Substitutions in a minibinder directed at a Providencia DUF4265 protein

The site on the target, a DUF4265 domain-containing protein from Providencia, posed a mixed chemical problem. Its strands exposed aromatic and aliphatic side chains among polar ones, and acidic residues lay around them. A binder had to cover the nonpolar surface without stranding the neighboring amides and carboxylates away from water and hydrogen-bond partners.

Target sequence: MDNIYTFKASIVNCYTENDVVVIGVGDDPTSPQNYLILSRFDDGEVDDSIGIQTSLSEREYSNAIDKITLEKNTLKIEIKTDKIKDVSFSNILVYLNADHLNYSTLKEYIDTIFHDSSATVIIESF

The starting design was a three-helix minibinder of 64 residues: LSREARELMREIARDPEFGDISISGETLALVRIFGGSDDPEVAARYEELRAQVEAFLERELAKR

Computed backbone of the complex, before any changes:
């Protein structure tokens, strides 16, 4: 049975440090119980350099994202079929608080992380 | 955090058989989430965690 991992974000943190690009999302600004980490390093092959880690998977898995969709109030991730057993879910649905979110930064970071990757990126305009 | 430290954190996160470590996987994950933030509350939390993580990572890097 496919599982959907879902939570409401209180923090969306995008940063670049020493050429490592990170999007961190959590359900609390300092003590999240549910979180999502997307990262990209500038080494190796593109898809292998893109990682996803959640509080449920606990481990980071590379080349696991089939599709990422950014909407006004949601961030959706679909996991590649051959990786679902590893990550323990097929979909992630994060509810966003548009009033506290810098959408242009998040869009820019998603575009940067998945640039030239095999993943399908959909970013809806508002 | 240094590039070498970030690479080691990734290595630890990706390897279920990484050896015994003195710091929790949750602490390592939180440092990855909170880096670089302009929010004072998040930045303060990051600095608390970074000190522990950086000391651990420096020790592990010295073994190599």
């Amino acid at each position: 049975m496919d599982n959907i991992y879902t939570f409401k974000a209180s923090i969306v943190n995008c940063y670049t440090e020493n050429d490592v690009v990170v999007i961190g999302v959590g359900d609390d600004p300092t003590s999240p119980q549910n979180y999502l980490i997307l990262s990209r390093f500038d080494d190796g092959e593109v898809d292998d350099s893109i990682g996803i880690q959640t509080s449920l998977s606990e481990r980071e898995y590379s080349n696991a994202i089939d599709k990422i969709t950014l909407e006004k109030n949601t961030l959706k991730i679909e996991i590649k079929t051959d990786k679902i057993k590893d990550v323990s879910f097929s979909n992630i649905l994060v509810y966003l608080n548009a009033d506290h979110l810098n959408y242009s930064t998040l869009k820019e970071y998603i575009d940067t992380i998945f640039h030239d990757s095999s993943a399908t990126v959909i970013i809806e305009s508002f | 955090l240094s590039r070498e430290a970030r690479e080691l954190m990734r290595e630890i996160a990706r390897d279920p058989e990484f050896g015994d470590i003195s710091i929790s996987g949750e602490t390592l994950a939180l440092v990855r989430i909170f880096g670089g933030s302009d929010d004072p509350e998040v930045a303060a939390r990051y600095e608390e965690l970074r000190a522990q993580v950086e000391a651990f990572l420096e020790r592990e890097l010295a073994k190599r």

All structures and binding outcomes described here were computed predictions, not measurements. Each mutant was made from, and compared with, the best design up to that point, called the parent sequence.

(1) Changing alanine 13 to leucine was predicted to be neutral, and the parent sequence was kept. In helix 1, both residues formed a backbone-to-backbone hydrogen bond with target Glu60. Leucine also rested against target Gln53, but a nonpolar contact with this polar side chain apparently added little.

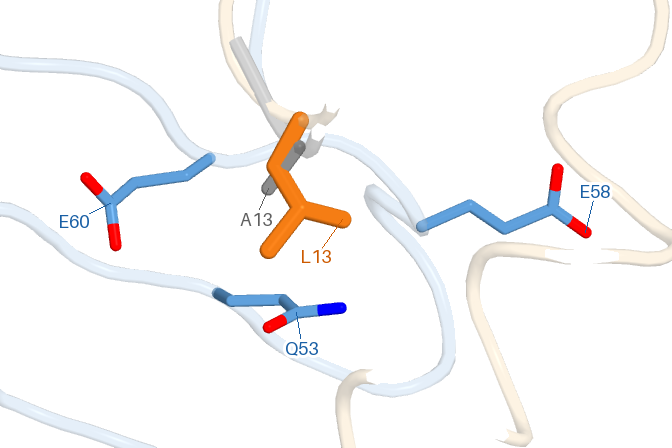
Alanine 13 to leucine, with the old side chain in gray, the new one in orange, and target Gln53, Glu58 and Glu60 in blue. Each close-up shows one of several predicted models, with close polar atoms joined by dashes; the text goes by what most predictions agree on, which may be fewer bonds.

(2) After substitution of alanine 29 to glycine, predicted binding deteriorated. The alanine methyl group in helix 2 had packed against target Tyr35, whereas glycine only grazed that ring and target Ile37 and Gln53. Both the lost packing and the low helix propensity of glycine may have contributed.

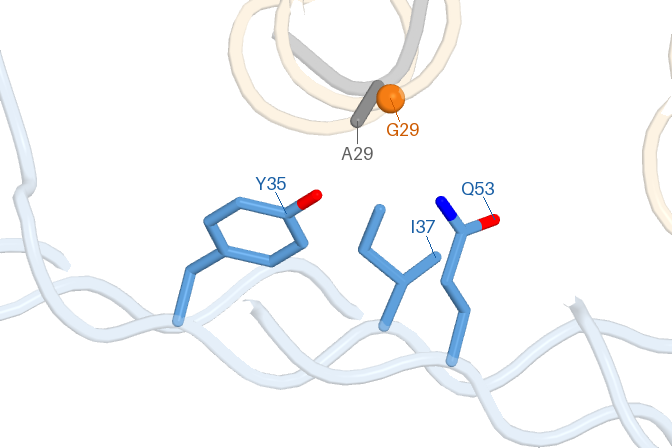
Alanine 29 to glycine, beside target Tyr35, Ile37 and Gln53.

(3) Carrying serine 37 to asparagine, the mutant was expected to bind about as well as the parent sequence, which was retained. This loop serine had scarcely reached target Asn13, while the longer asparagine packed against it and formed a hydrogen bond. An exposed bond of this kind may do little more than replace one to water.

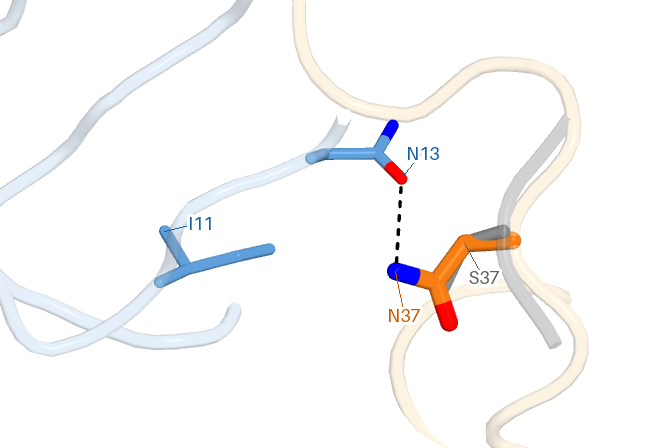
Serine 37 to asparagine, with target Ile11 and Asn13.

(4) The mutant combining serine 2 to phenylalanine with phenylalanine 34 to glutamine was predicted to bind far less strongly than the parent sequence. Binder Ser2, in the N-terminal loop, had only brushed target Asn18, while Phe34 in helix 2 had covered target Ile11, Pro29, Thr30 and Pro32. The mutant could not be placed reliably on the target. A polar amide plausibly suited that largely nonpolar patch poorly, but neither substitution was tested alone.

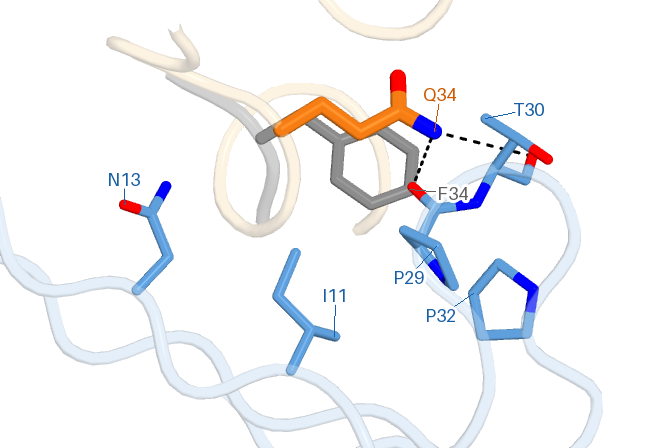
Phenylalanine 34 to glutamine, with target Ile11, Asn13, Pro29, Thr30 and Pro32.

(5) For glutamate 7 to tryptophan, the computed result was a neutral change, and the parent sequence stood. The helix 1 glutamate had lain against target Phe41, close to the like charge of target Asp43. Tryptophan removed that charge but hardly touched either residue. Any relief may have been offset as binder Arg3 lost its contacts with target Asn18 and Val20.

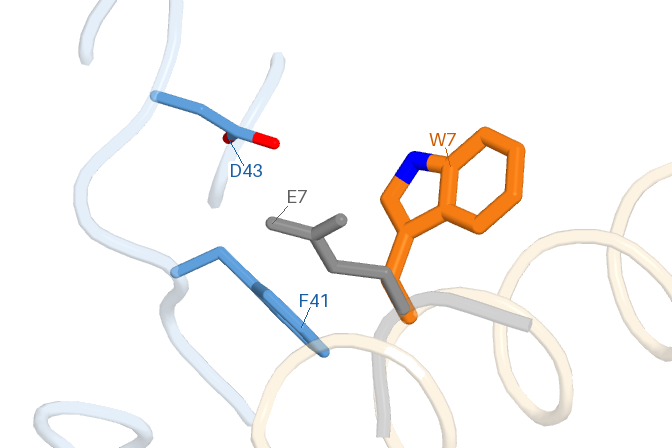
Glutamate 7 to tryptophan, near target Phe41 and Asp43.

(6) After leucine 1 to histidine and arginine 10 to asparagine, modelled binding weakened. The binder's first residue lost its backbone hydrogen bonds to target Glu17 and Asn18. In helix 1, Arg10 had packed on target Phe41 and formed a salt bridge with Asp43, whereas asparagine contacted target Arg59 and Glu60 instead. Binder Arg3 also lost contacts, suggesting that one or both substitutions had loosened this end of the binder.

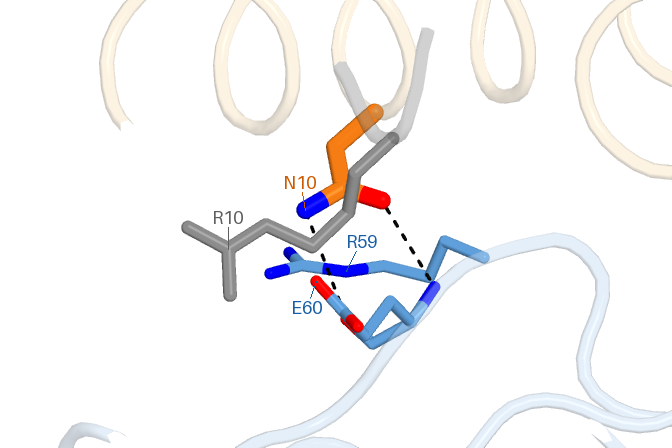
Arginine 10 to asparagine, with the old binder laid onto the new pose beside target Arg59 and Glu60.

(7) With alanine 13 to lysine, the mutant was predicted to be a weaker binder than the parent sequence. Lysine kept the backbone bond to target Glu60 and added a hydrogen bond to the backbone of target Glu58. Elsewhere, contacts were both gained and lost, and they did not clearly explain the decline.

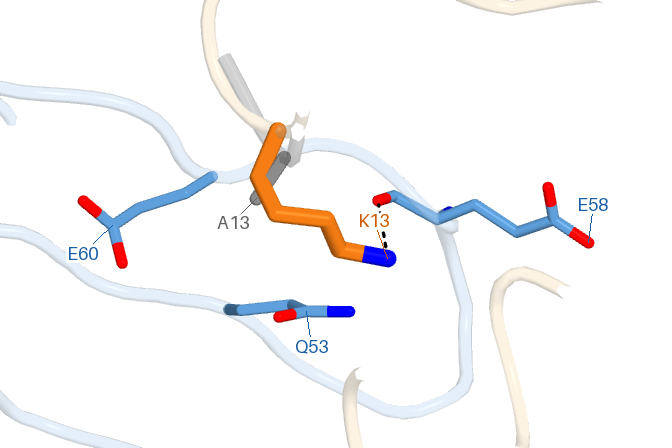
Alanine 13 to lysine, with target Gln53, Glu58 and Glu60.

(8) The mutant bearing arginine 6 to tryptophan and phenylalanine 34 to leucine was computed to bind more strongly, and it became the parent sequence. In helix 1, Arg6 had contacted target Tyr15 and Phe41 and formed a salt bridge with Glu17. Tryptophan packed against all of these, extended to target Val20 and Val22, and hydrogen-bonded to Glu17. Binder Leu34 kept only target Thr30 from the patch that phenylalanine had covered. The indole, a broad nonpolar ring with an NH donor, seemed the likelier source of the gain, although the substitutions were not separated.

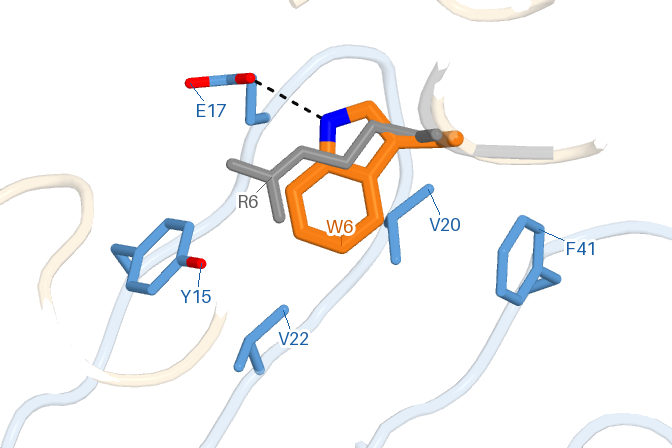
Arginine 6 to tryptophan, among target Tyr15, Glu17, Val20, Val22 and Phe41.

(9) Tryptophan 6 to asparagine, together with valine 42 to tyrosine, was a predicted setback. Asparagine still bonded to target Glu17 and touched Val20 and Phe41, but no longer reached Tyr15 or Val22. In helix 3, tyrosine met target Ile11 and Pro29 just as valine had. Reduced coverage at position 6 was a plausible cause, though a cost from the bulkier tyrosine could not be excluded.

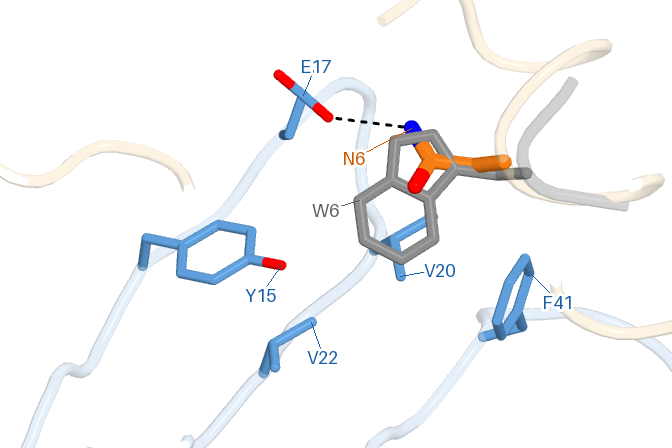
Tryptophan 6 to asparagine, among target Tyr15, Glu17, Val20, Val22 and Phe41.

(10) After glycine 36 to glutamine and serine 37 to asparagine, predicted binding improved, and both were carried forward. The original loop residues had made only glancing contact. Gln36 lay against target Tyr15 and hydrogen-bonded to target Glu17 and the Thr16 backbone, while Asn37 packed on and bonded to target Asn13. Because Asn37 alone had been neutral in an earlier parent sequence, the gain probably came from the glutamine or from the two amides together.

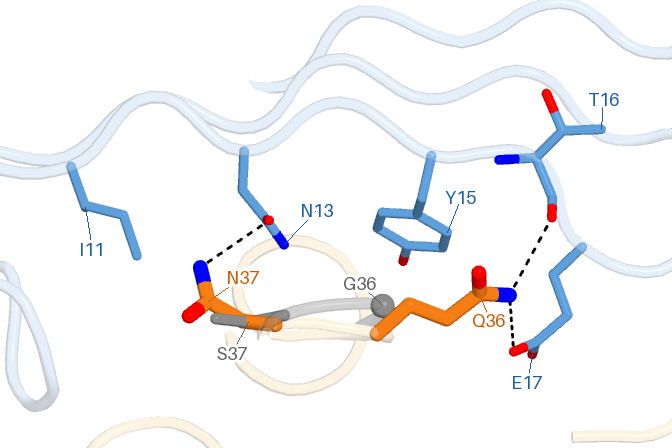
Glycine 36 to glutamine and serine 37 to asparagine, with target Asn13, Tyr15, Thr16 and Glu17.

(11) Carrying arginine 14 to methionine and isoleucine 33 to methionine, the binder was expected to be weaker than the parent sequence. Met14 in helix 1 still touched target Glu60 but lacked the arginine's salt bridge to it, its hydrogen bond to the target Asp48 backbone and its contact with Ser62. Met33 in helix 2 kept the isoleucine's contacts and added target Val25 and Pro32. The lost polar bonds may have outweighed the wider packing, or the more flexible methionine may itself have been costly.

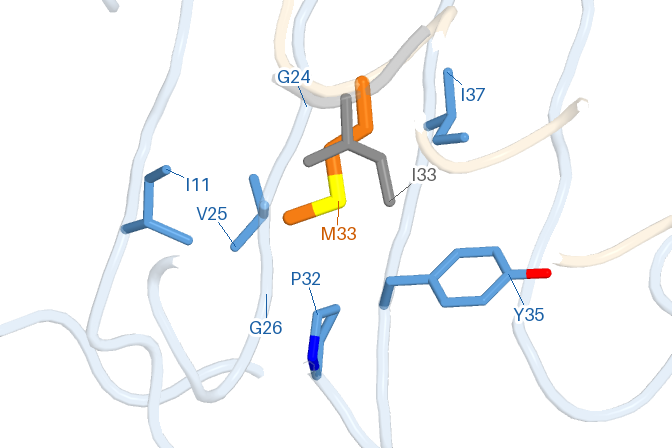
Isoleucine 33 to methionine, with target Gly24, Val25, Pro32, Tyr35 and Ile37.

(12) The tryptophan 6 to tyrosine mutant was modelled as binding less strongly than the parent sequence. Tyrosine preserved the hydrogen bond to target Glu17 but lost the packing on Tyr15 and Val22, and binder Gln36 lost its hydrogen bonds to the target. An aromatic ring with a donor was apparently insufficient, which suggested that the size and shape of the indole mattered.

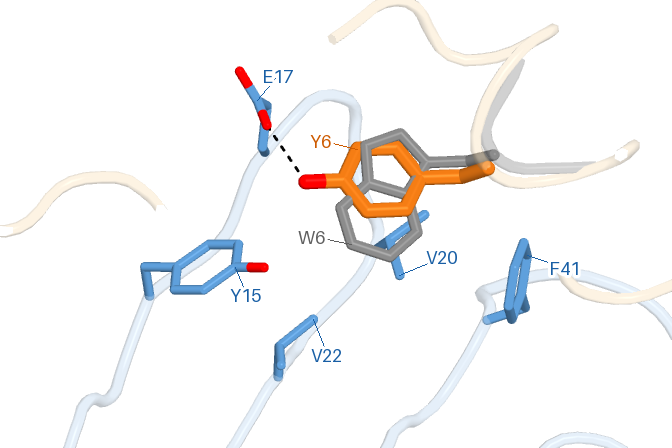
Tryptophan 6 to tyrosine, among target Tyr15, Glu17, Val20, Val22 and Phe41.

(13) For arginine 32 to phenylalanine, the prediction was a setback. At this helix 2 position, both residues packed against target Ile37 and bonded through their backbone to target Tyr15. The ring could not reproduce the arginine's hydrogen bond to target Gln53 or its salt bridge with Glu60, which probably accounted for the loss.

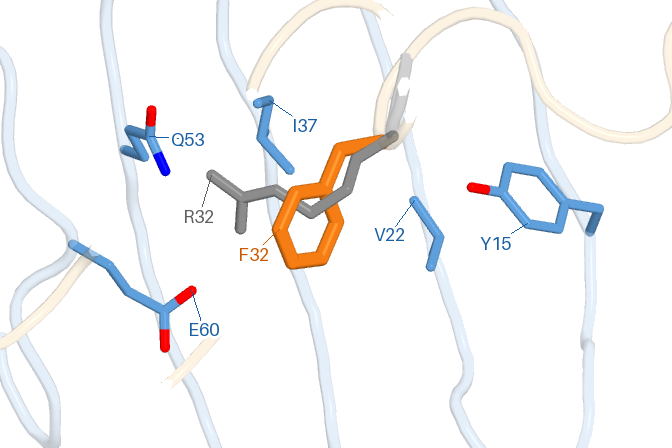
Arginine 32 to phenylalanine, with target Tyr15, Ile37, Gln53 and Glu60.

(14) Following alanine 29 to threonine, computed binding declined. Threonine maintained the contact with target Tyr35 and gained a hydrogen bond to Gln53, while binder Leu34 lost touch with target Thr30. These contacts offered no clear explanation, but a beta-branched residue may have been poorly accommodated in helix 2.

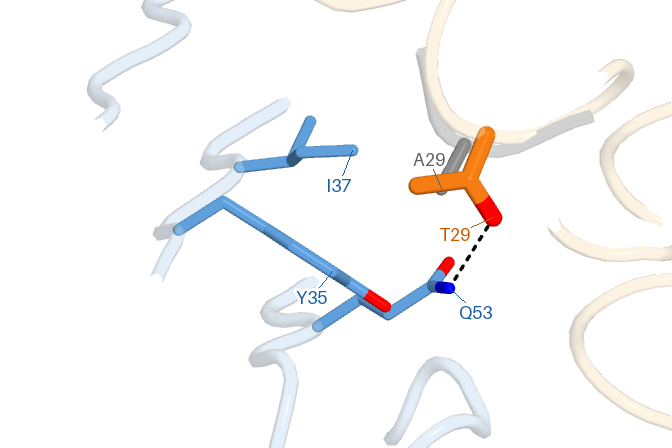
Alanine 29 to threonine, beside target Tyr35, Ile37 and Gln53.

(15) With arginine 32 to histidine and glycine 35 to tyrosine, the mutant was predicted to be a weaker binder than the parent sequence. Histidine packed on target Val22 and Ile37 but gave up the bonds to Gln53 and Glu60. The new loop tyrosine kept the glycine's backbone bond to target Asn13 and engaged target Tyr15 and Glu17, while binder Trp6 lost packing on Glu17 and Val22. Removal of the arginine, crowding of the tryptophan, or both could have been responsible.

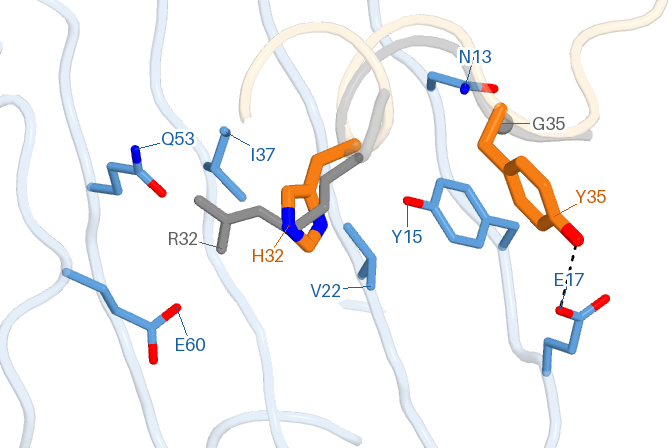
Arginine 32 to histidine and glycine 35 to tyrosine, with target Tyr15, Glu17, Val22, Ile37, Gln53 and Glu60.

(16) The mutant pairing glutamine 36 to arginine with asparagine 37 to aspartate was expected to bind far less strongly than the parent sequence. Arginine lost the glutamine's contacts and merely skimmed target Asn13, and aspartate found no stable partner. Binder Gly35 also lost its backbone bond to target Asn13, and binder Val42 its contact with target Ile11. The charged pair appeared to unseat the loop.

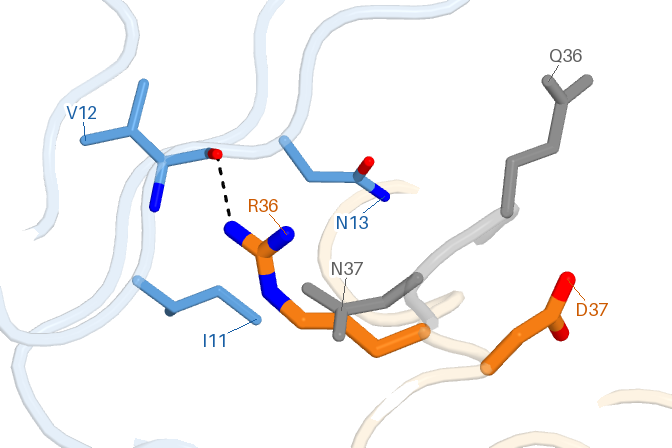
Glutamine 36 to arginine and asparagine 37 to aspartate, with the old binder laid onto the new pose near target Ile11, Val12 and Asn13.

(17) Leucine 1 to methionine was a predicted improvement, and this mutant became the parent sequence. Both N-terminal residues made the same backbone hydrogen bonds to target Glu17 and Asn18, so the contacts left the gain unexplained.

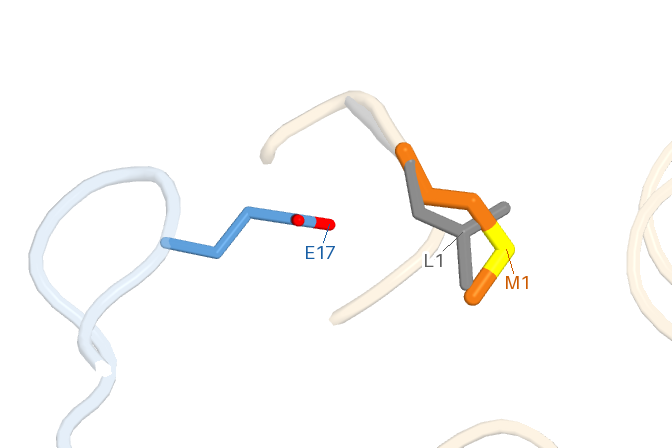
Leucine 1 to methionine, beside target Glu17.

(18) After glutamate 7 to methionine and glycine 35 to tryptophan, modelled binding deteriorated sharply. Methionine removed the like charge near target Asp43 and packed on Phe41, while tryptophan added packing on target Tyr15 and Glu17. However, binder Met1 lost its bond to target Glu17, and binder Arg3 lost its contact with target Phe41 and its salt bridge with Asp42. A bulky residue at position 35 may again have disturbed helix 1, although it was not tested alone.

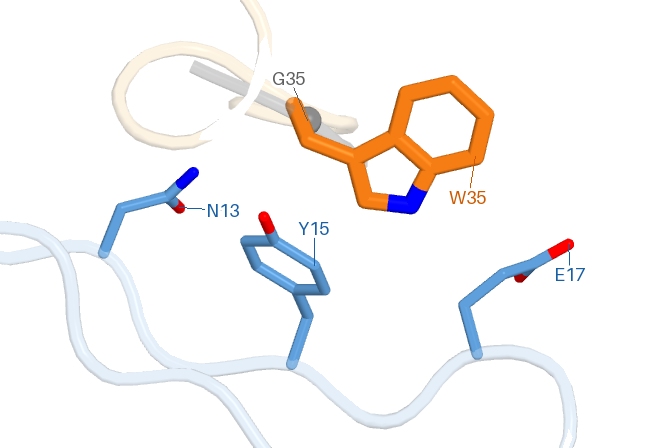
Glycine 35 to tryptophan, with target Asn13, Tyr15 and Glu17.

(19) Carrying arginine 10 to histidine, the binder was predicted to be far weaker than the parent sequence. Histidine still lay against target Phe41 but, being shorter and mostly uncharged, formed no salt bridge with Asp43. Binder Met1 and Arg3 also lost their hydrogen bonds in the region of target Glu17 and Asn18, suggesting that the salt bridge helped to position the whole N-terminal segment.

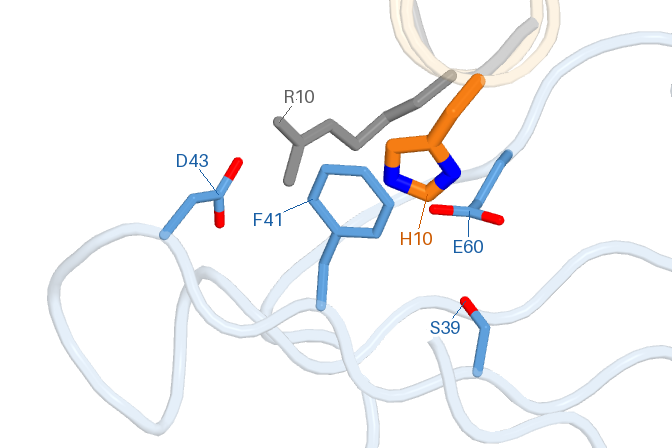
Arginine 10 to histidine, with target Ser39, Phe41, Asp43 and Glu60.

The best design overall was mutant 17, which carried leucine 1 to methionine, arginine 6 to tryptophan, phenylalanine 34 to leucine, glycine 36 to glutamine and serine 37 to asparagine. Its predicted binding was far better than that of the starting design, and its interface was modelled with confidence.

Final sequence: MSREAWELMREIARDPEFGDISISGETLALVRILGQNDDPEVAARYEELRAQVEAFLERELAKR

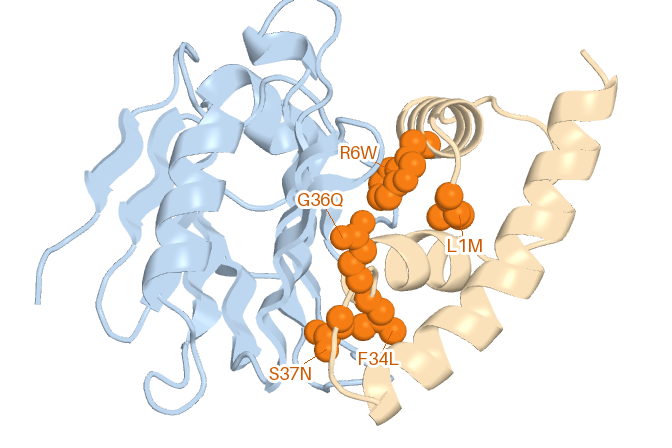
The final complex, with the target in pale blue, the binder in pale orange, and side chains that differ from the start as orange spheres.

Taken together, the predictions favored a binder that combined nonpolar coverage with well-placed polar partners. At binder position 6 they preferred tryptophan, which spanned target Tyr15, Val20, Val22 and Phe41 while bonding to Glu17. They favored arginine at positions 10 and 32, paired with target Asp43 and Glu60 respectively, and less certainly at position 14. On helix 2, a small alanine at 29 suited target Tyr35, with isoleucine retained beside it at 33 and a nonpolar residue at 34. In the following loop, the preferred combination was glycine at 35 and neutral amides at 36 and 37, facing the target strand from Asn13 to Glu17. Methionine was favored at position 1, for no evident structural reason.

The predictions disfavored smaller replacements for Trp6, removal of Arg10 or Arg32, lysine at 13, and glycine or threonine at 29. On the evidence of double mutants only, they also argued against glutamine at 34, large aromatics at 35 and the arginine and aspartate pair at 36 and 37. Added contacts were a poor guide by themselves, since several mutants that gained them while losing an established salt bridge were predicted to bind more weakly.